Designing a minibinder against an Aquiflexum antitoxin

The target is a putative toxin-antitoxin system antitoxin component of the TIGR02293 family, from Aquiflexum.

Target sequence: MKNYQDILDILGKDQFTFKVEEPLDFYVVADKGLAASVLQNFKASFSLGLSQIATILSSSEPTLYRRIKENKSLPKQEAIKLLEATDLFIYGEEVFGNREDFFKWTELPNTALGGLKPMEVIGYPEGISKVRDLLTRIEYNIYS

Starting binder: SEEKEKELEELRKELREARRRFAIAFALLEGVFLDPDGPTEETQKEEKELIEEMRELAEEIEELEEQIEEVEQ

Every structure and every effect on binding described here is a computed prediction, not a measurement.

1. Should we expect A23→Y in the binder to boost binding? Yes, a large boost is predicted. On the binder's first helix, A23 only grazes the target's I142, whereas tyrosine packs against both N141 and I142. The binder's R19 also gains hydrogen bonds to the backbone of those residues. The ring probably fills space that a methyl group leaves empty, and may help settle the nearby arginine. This mutant becomes the current lead.

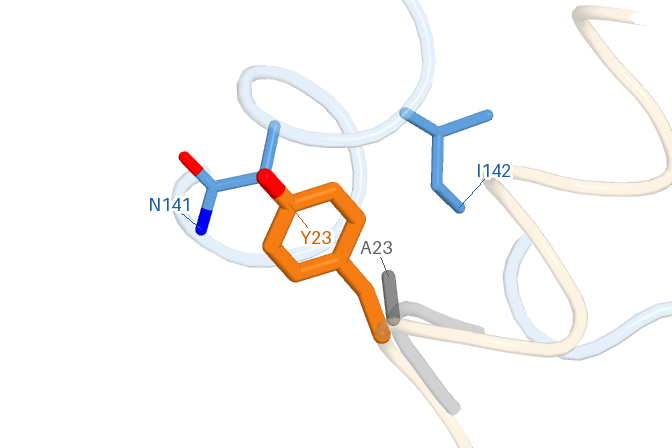
A23→Y beside N141 and I142, with the old side chain in gray, the new one in orange and the target's residues in blue. In every panel, a dashed line is a polar contact in that particular model; the description keeps to bonds found in a majority of the models.

2. What is our best estimate: does L28→K strengthen, weaken or preserve binding? It weakens it greatly, by this estimate. L28, further along the first helix, packs against the target's D101, K104 and W105, but with lysine the binder has no reliable placement. Although a lysine might pair with D101, it also brings positive charge close to K104 and replaces a nonpolar surface, which may cost more. Leucine stays.

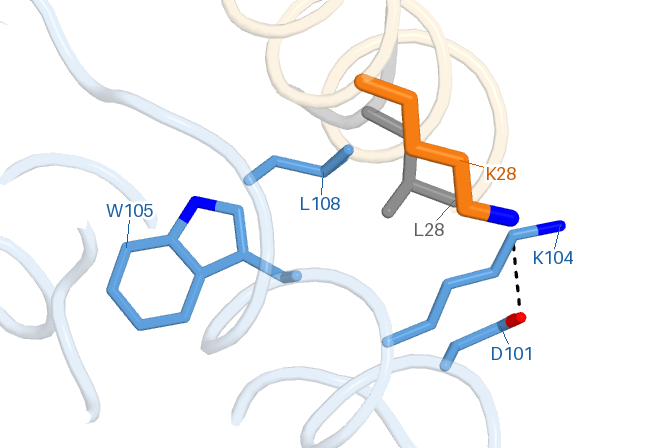
L28→K with the target's D101, K104, W105 and L108.

3. How should we classify the joint effect of R20→Y and D35→L on affinity: enhancing, neutral or detrimental? Strongly detrimental, in the prediction. The binder's R20 donates hydrogen bonds to the backbone of the target's E94 and V95, bonds to Y143 and packs on I142. D35, in the binder's loop, only brushes the target's P109. The mutant cannot be docked with confidence. Losing the arginine's network is the likelier cause, though this pair cannot separate the substitutions, and neither is kept.

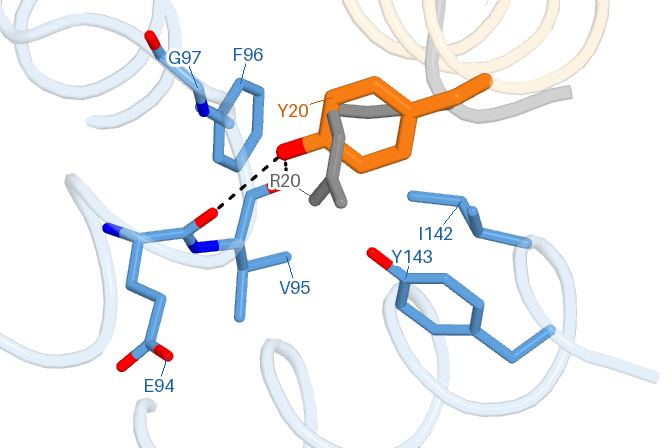
R20→Y among the target's E94, V95, F96, G97, I142 and Y143.

4. Is V32→A likely to boost binding? No, expect essentially no change. Valine and alanine at this first-helix position both make only glancing contact with the target's L108, so trimming the side chain probably removes little. Elsewhere, the binder's R19 loses its bonds to the backbone of N141 and I142, and Y23 its packing on I142, without an evident cost. The current lead keeps valine.

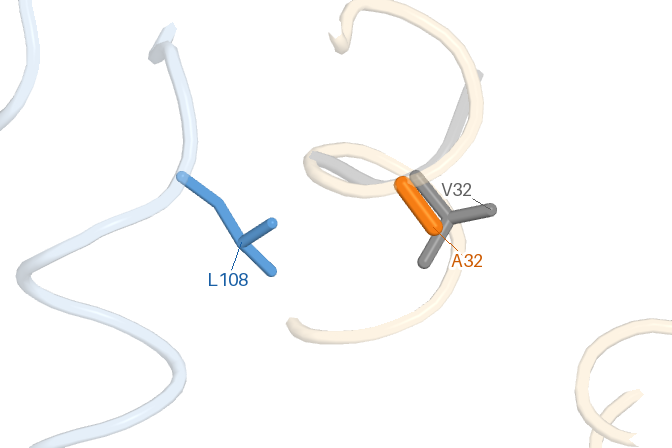
V32→A next to the target's L108.

5. Would R19→F together with E30→P strengthen, weaken or preserve binding? The estimate is a severe weakening. In the current lead, R19 hydrogen bonds to the backbone of the target's N141, I142 and S144, and E30 to the target's T111. The mutant yields no trustworthy complex. Phenylalanine cannot donate the arginine's bonds, while proline both removes the carboxylate and tends to disrupt a helix. Either could be responsible, and both are dropped.

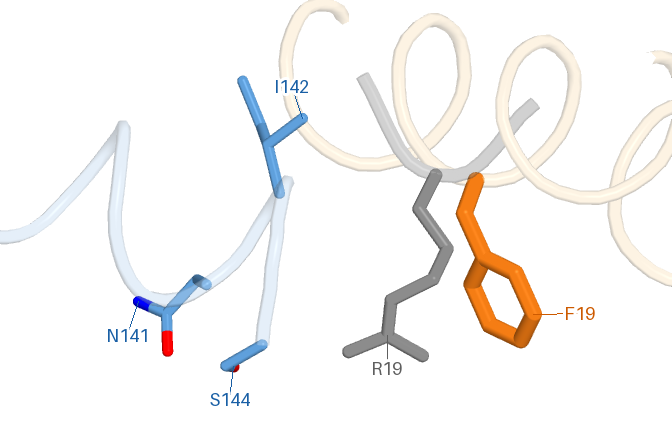
R19→F near the target's N141, I142 and S144.

6. Are R16→Q and L28→A, taken together, enhancing, neutral or detrimental? Highly detrimental to predicted affinity. The binder's R16 lies against the target's Y143, and L28 against D101, K104 and W105. With both shortened, the binder's position becomes uncertain. Glutamine gives up a long, charged side chain suited to an aromatic neighbor, and alanine gives up most of leucine's packing surface. We cannot divide the blame, and the current lead stands.

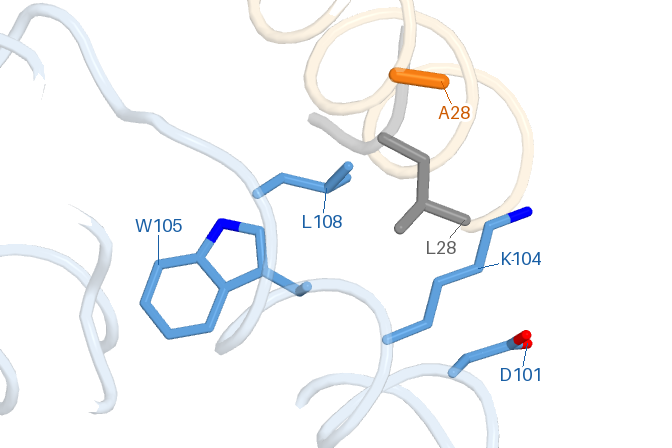
L28→A with the target's D101, K104, W105 and L108.

7. Should we expect a boost from E30→R? No, expect a steep decline. The binder's E30 hydrogen bonds to T111 in a target loop, and with arginine no dependable binding arrangement emerges. The substitution reverses the charge and turns a hydrogen bond acceptor into a longer donor. The site may prefer an acid, although one modest contact hardly explains so large an effect. Glutamate is retained.

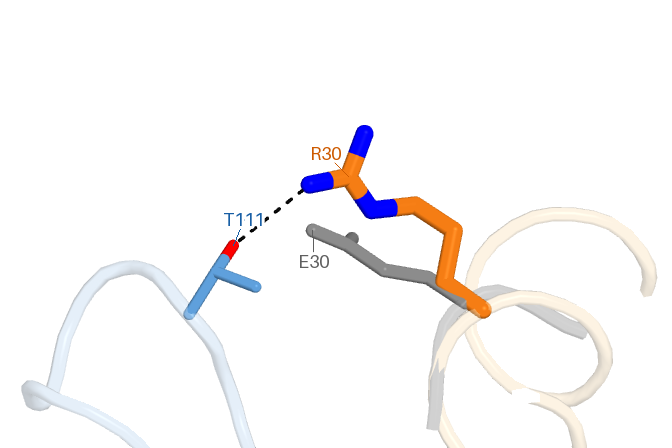
E30→R beside the target's T111.

8. By our best estimate, do E30→F and V32→W strengthen, weaken or preserve binding? They weaken it sharply, by this estimate. Phenylalanine cannot make the glutamate's hydrogen bond to the target's T111, and tryptophan puts a large ring where valine just reaches the target's L108. No convincing complex results. Crowding is plausible, but E30→R is damaging by itself, so we cannot conclude that tryptophan is at fault. Neither substitution is carried forward.

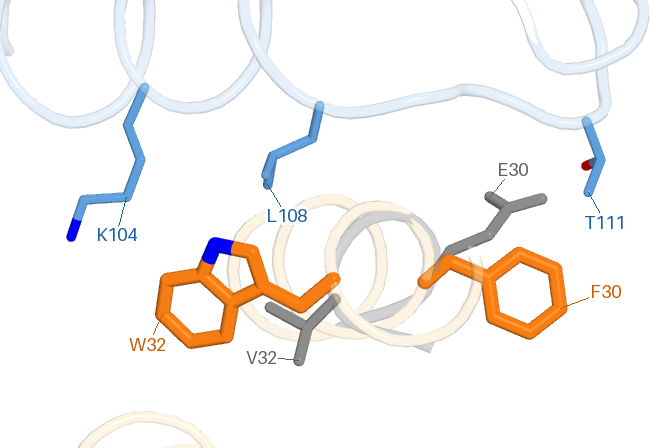
V32→W and E30→F near the target's K104, L108 and T111.

9. Where does L28→F fall: enhancing, neutral or detrimental? Neutral, as modelled. Phenylalanine keeps leucine's packing on the target's D101, K104 and W105 and extends to L108, while the binder's E30 gains a bond to the backbone of T111. However, R19 loses its bonds to N141 and I142, and R20 its bond to Y143. The site apparently accepts a larger nonpolar group, with gains and losses perhaps cancelling. The current lead is unchanged.

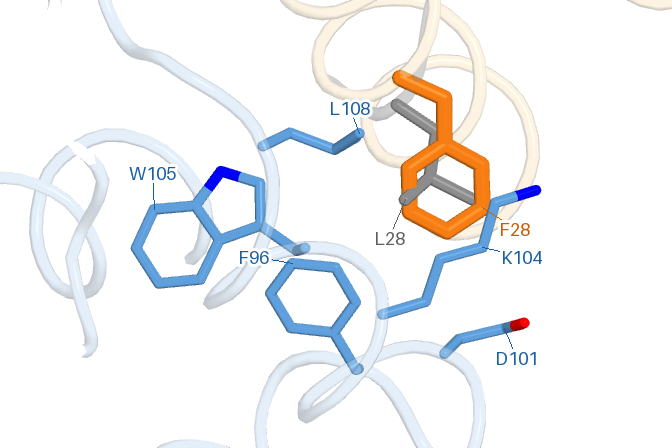
L28→F among the target's F96, D101, K104, W105 and L108.

10. Can we expect L28→I with F33→I to boost binding? Yes, a boost is likely. I28 still packs on the target's D101 and K104, though no longer on W105, and binder position 33 has no consistent target contact with either side chain. These contacts do not explain the gain. Isoleucine's branching may fit better at 28, or position 33 may act through the binder's own structure, but neither is tested alone. Both substitutions enter the current lead.

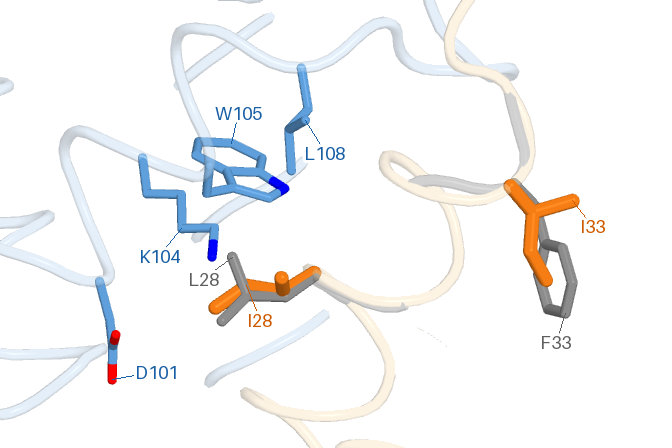
L28→I and F33→I, with the target's D101, K104, W105 and L108.

11. Does I24→L strengthen, weaken or preserve binding, as best we can estimate? It is predicted to weaken it greatly. On the first helix, I24 packs against the target's F96 and D101, while leucine keeps only D101. The binder's I28 also loses D101, and E46 on the second helix loses its salt bridge to the target's K104. Added contacts from R20 to G97 and from E30 to T111 do not compensate. Moving the branch one carbon outward seems to spoil the fit against F96, so isoleucine stays.

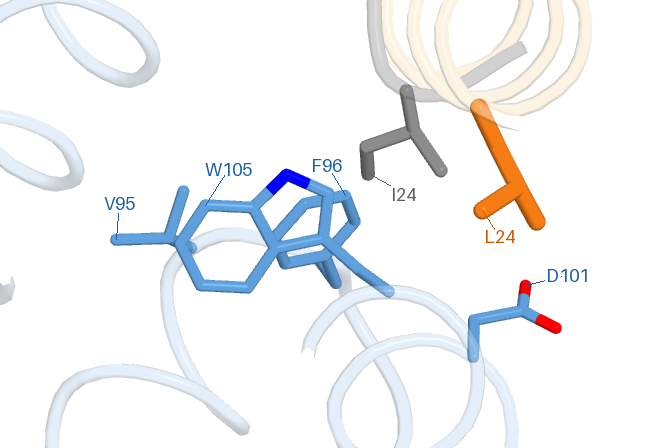
I24→L near the target's V95, F96, D101 and W105.

12. How would we classify R20→F: enhancing, neutral or detrimental? Very detrimental, according to the prediction. The binder's R20 bonds to the backbone of the target's E94 and V95 and packs on I142, and without it the binder finds no well-defined seat. A phenyl ring offers packing surface but nothing for backbone carbonyls to bond with. This single substitution supports the suspicion that R20→Y harmed the third mutant. Arginine remains.

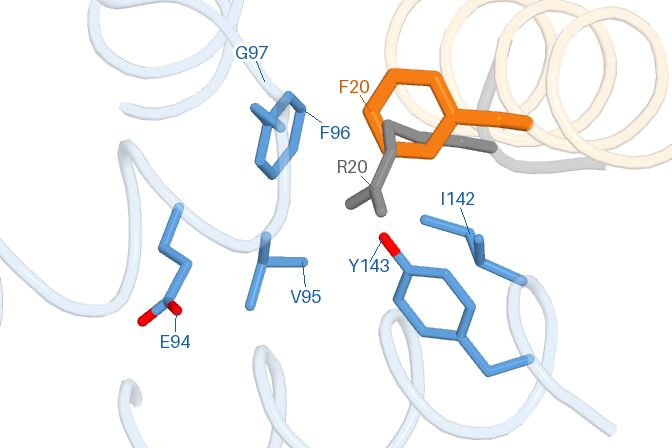
R20→F among the target's E94, V95, F96, G97, I142 and Y143.

13. Should L34→T boost binding? No, expect about the same. At the end of the first helix, L34 packs on the target loop formed by P109, N110 and T111. The smaller, more polar threonine keeps P109 and T111 and lets go of N110. Leucine's extra reach therefore seems to contribute little, but the mutant does not displace the current lead.

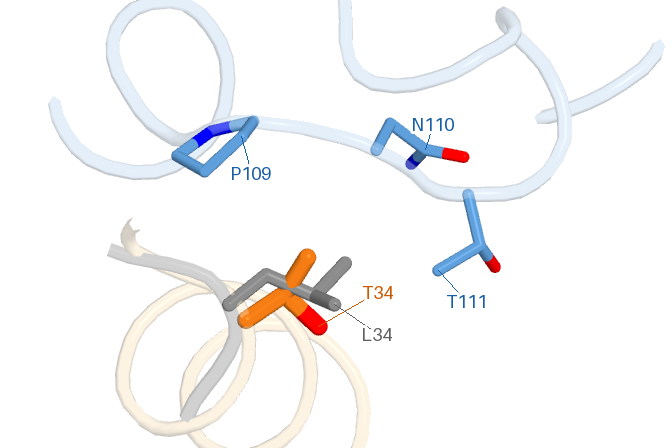
L34→T against the target's P109, N110 and T111.

14. What do we estimate for I28→V: stronger, weaker or preserved binding? Much weaker, by this estimate. The binder's I28 packs on the target's D101 and K104, and with valine the complex can no longer be modelled with any assurance. Valine has the same branching but is one carbon shorter. Since leucine, phenylalanine and isoleucine are all accommodated, this position appears to need a nonpolar side chain with a minimum reach. Isoleucine is kept.

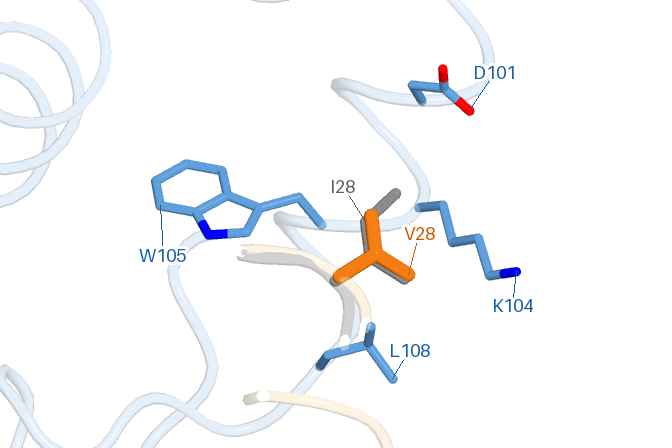
I28→V with the target's D101, K104, W105 and L108.

15. Is the effect of L34→A on affinity enhancing, neutral or detrimental? Enhancing, as computed. Where leucine packs on the target's P109, N110 and T111, alanine touches only P109, so the gain does not come from added contact. Alanine favors helices and may let the binder sit more easily against this loop, a benefit that the branched threonine might not offer. This mutant is now the current lead.

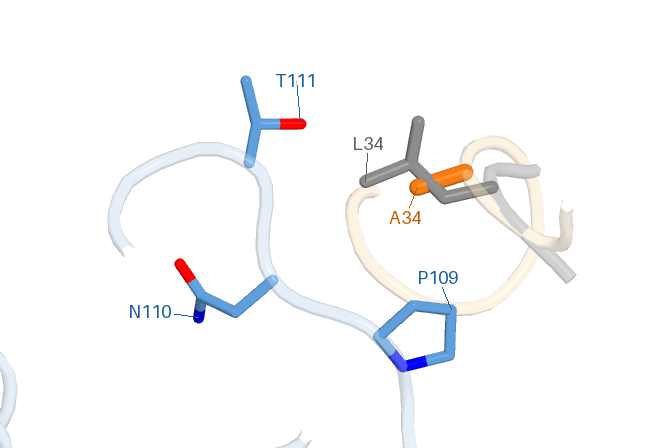
L34→A against the target's P109, N110 and T111.

16. Should we expect I24→T to boost binding? Yes, a boost is predicted. Threonine keeps the packing on the target's F96 and gives up D101. Meanwhile, the binder's A27 comes to pack on the target's I138, and I28 on F96. Like isoleucine, and unlike leucine, threonine branches at its first side-chain carbon. It may preserve the shape that suits F96 while its smaller size lets the helix settle closer. The substitution is kept.

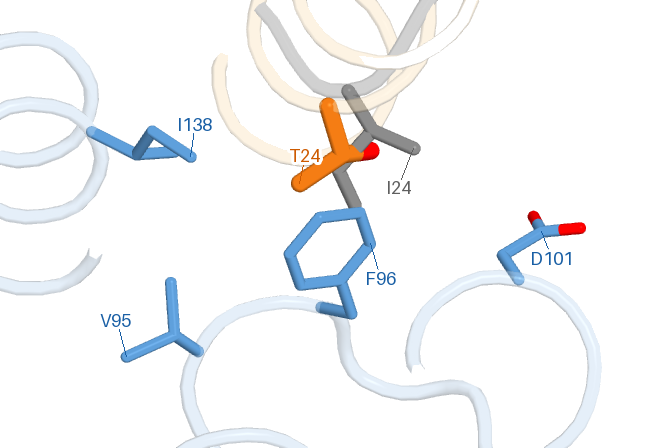
I24→T near the target's V95, F96, D101 and I138.

That mutant is the best design overall, carrying A23→Y, I24→T, L28→I, F33→I and L34→A. Its interface is modelled with confidence, and it is predicted to bind far better than the starting binder.

Final binder: SEEKEKELEELRKELREARRRFYTAFAILEGVIADPDGPTEETQKEEKELIEEMRELAEEIEELEEQIEEVEQ

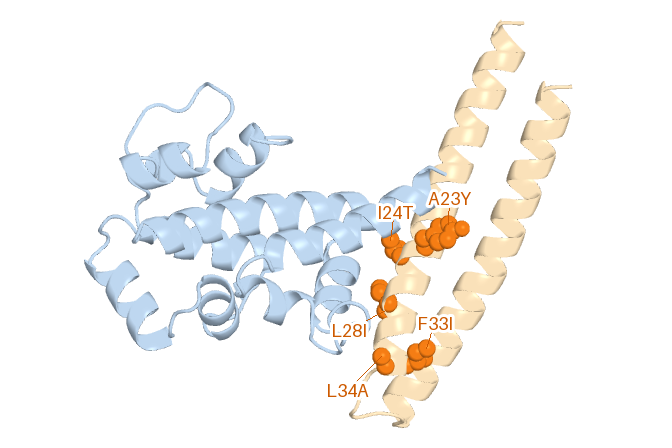
The whole final complex, with the target in pale blue, the binder in pale orange and the side chains that differ from the start as orange spheres.

What, then, does this target want? The predictions favor a binder helix that combines hydrogen bonds to the target's backbone with closely sized packing. Arginine at binder position 20 bonds to E94, V95 and Y143, and tyrosine at 23 covers N141 and I142. Position 24 favors a compact, β-branched side chain against F96, with threonine the best tried. Position 28 needs a sizeable nonpolar one, such as isoleucine, against F96, D101 and K104. Around this core, the binder's R16 rests on Y143, R19 bonds to the backbone of N141, I142 and S144, A27 packs on I138, P36 meets P109, and E46 pairs with K104. At 34, alanine is preferred.

The predictions argue against an aromatic ring at binder position 20, leucine at 24, lysine or valine at 28, and arginine in place of E30. The support for keeping R16 and R19 is less direct, since each is replaced only alongside another substitution. Above all, they favor fit over bulk: a larger side chain helps at 23, but smaller ones do better at 24 and 34.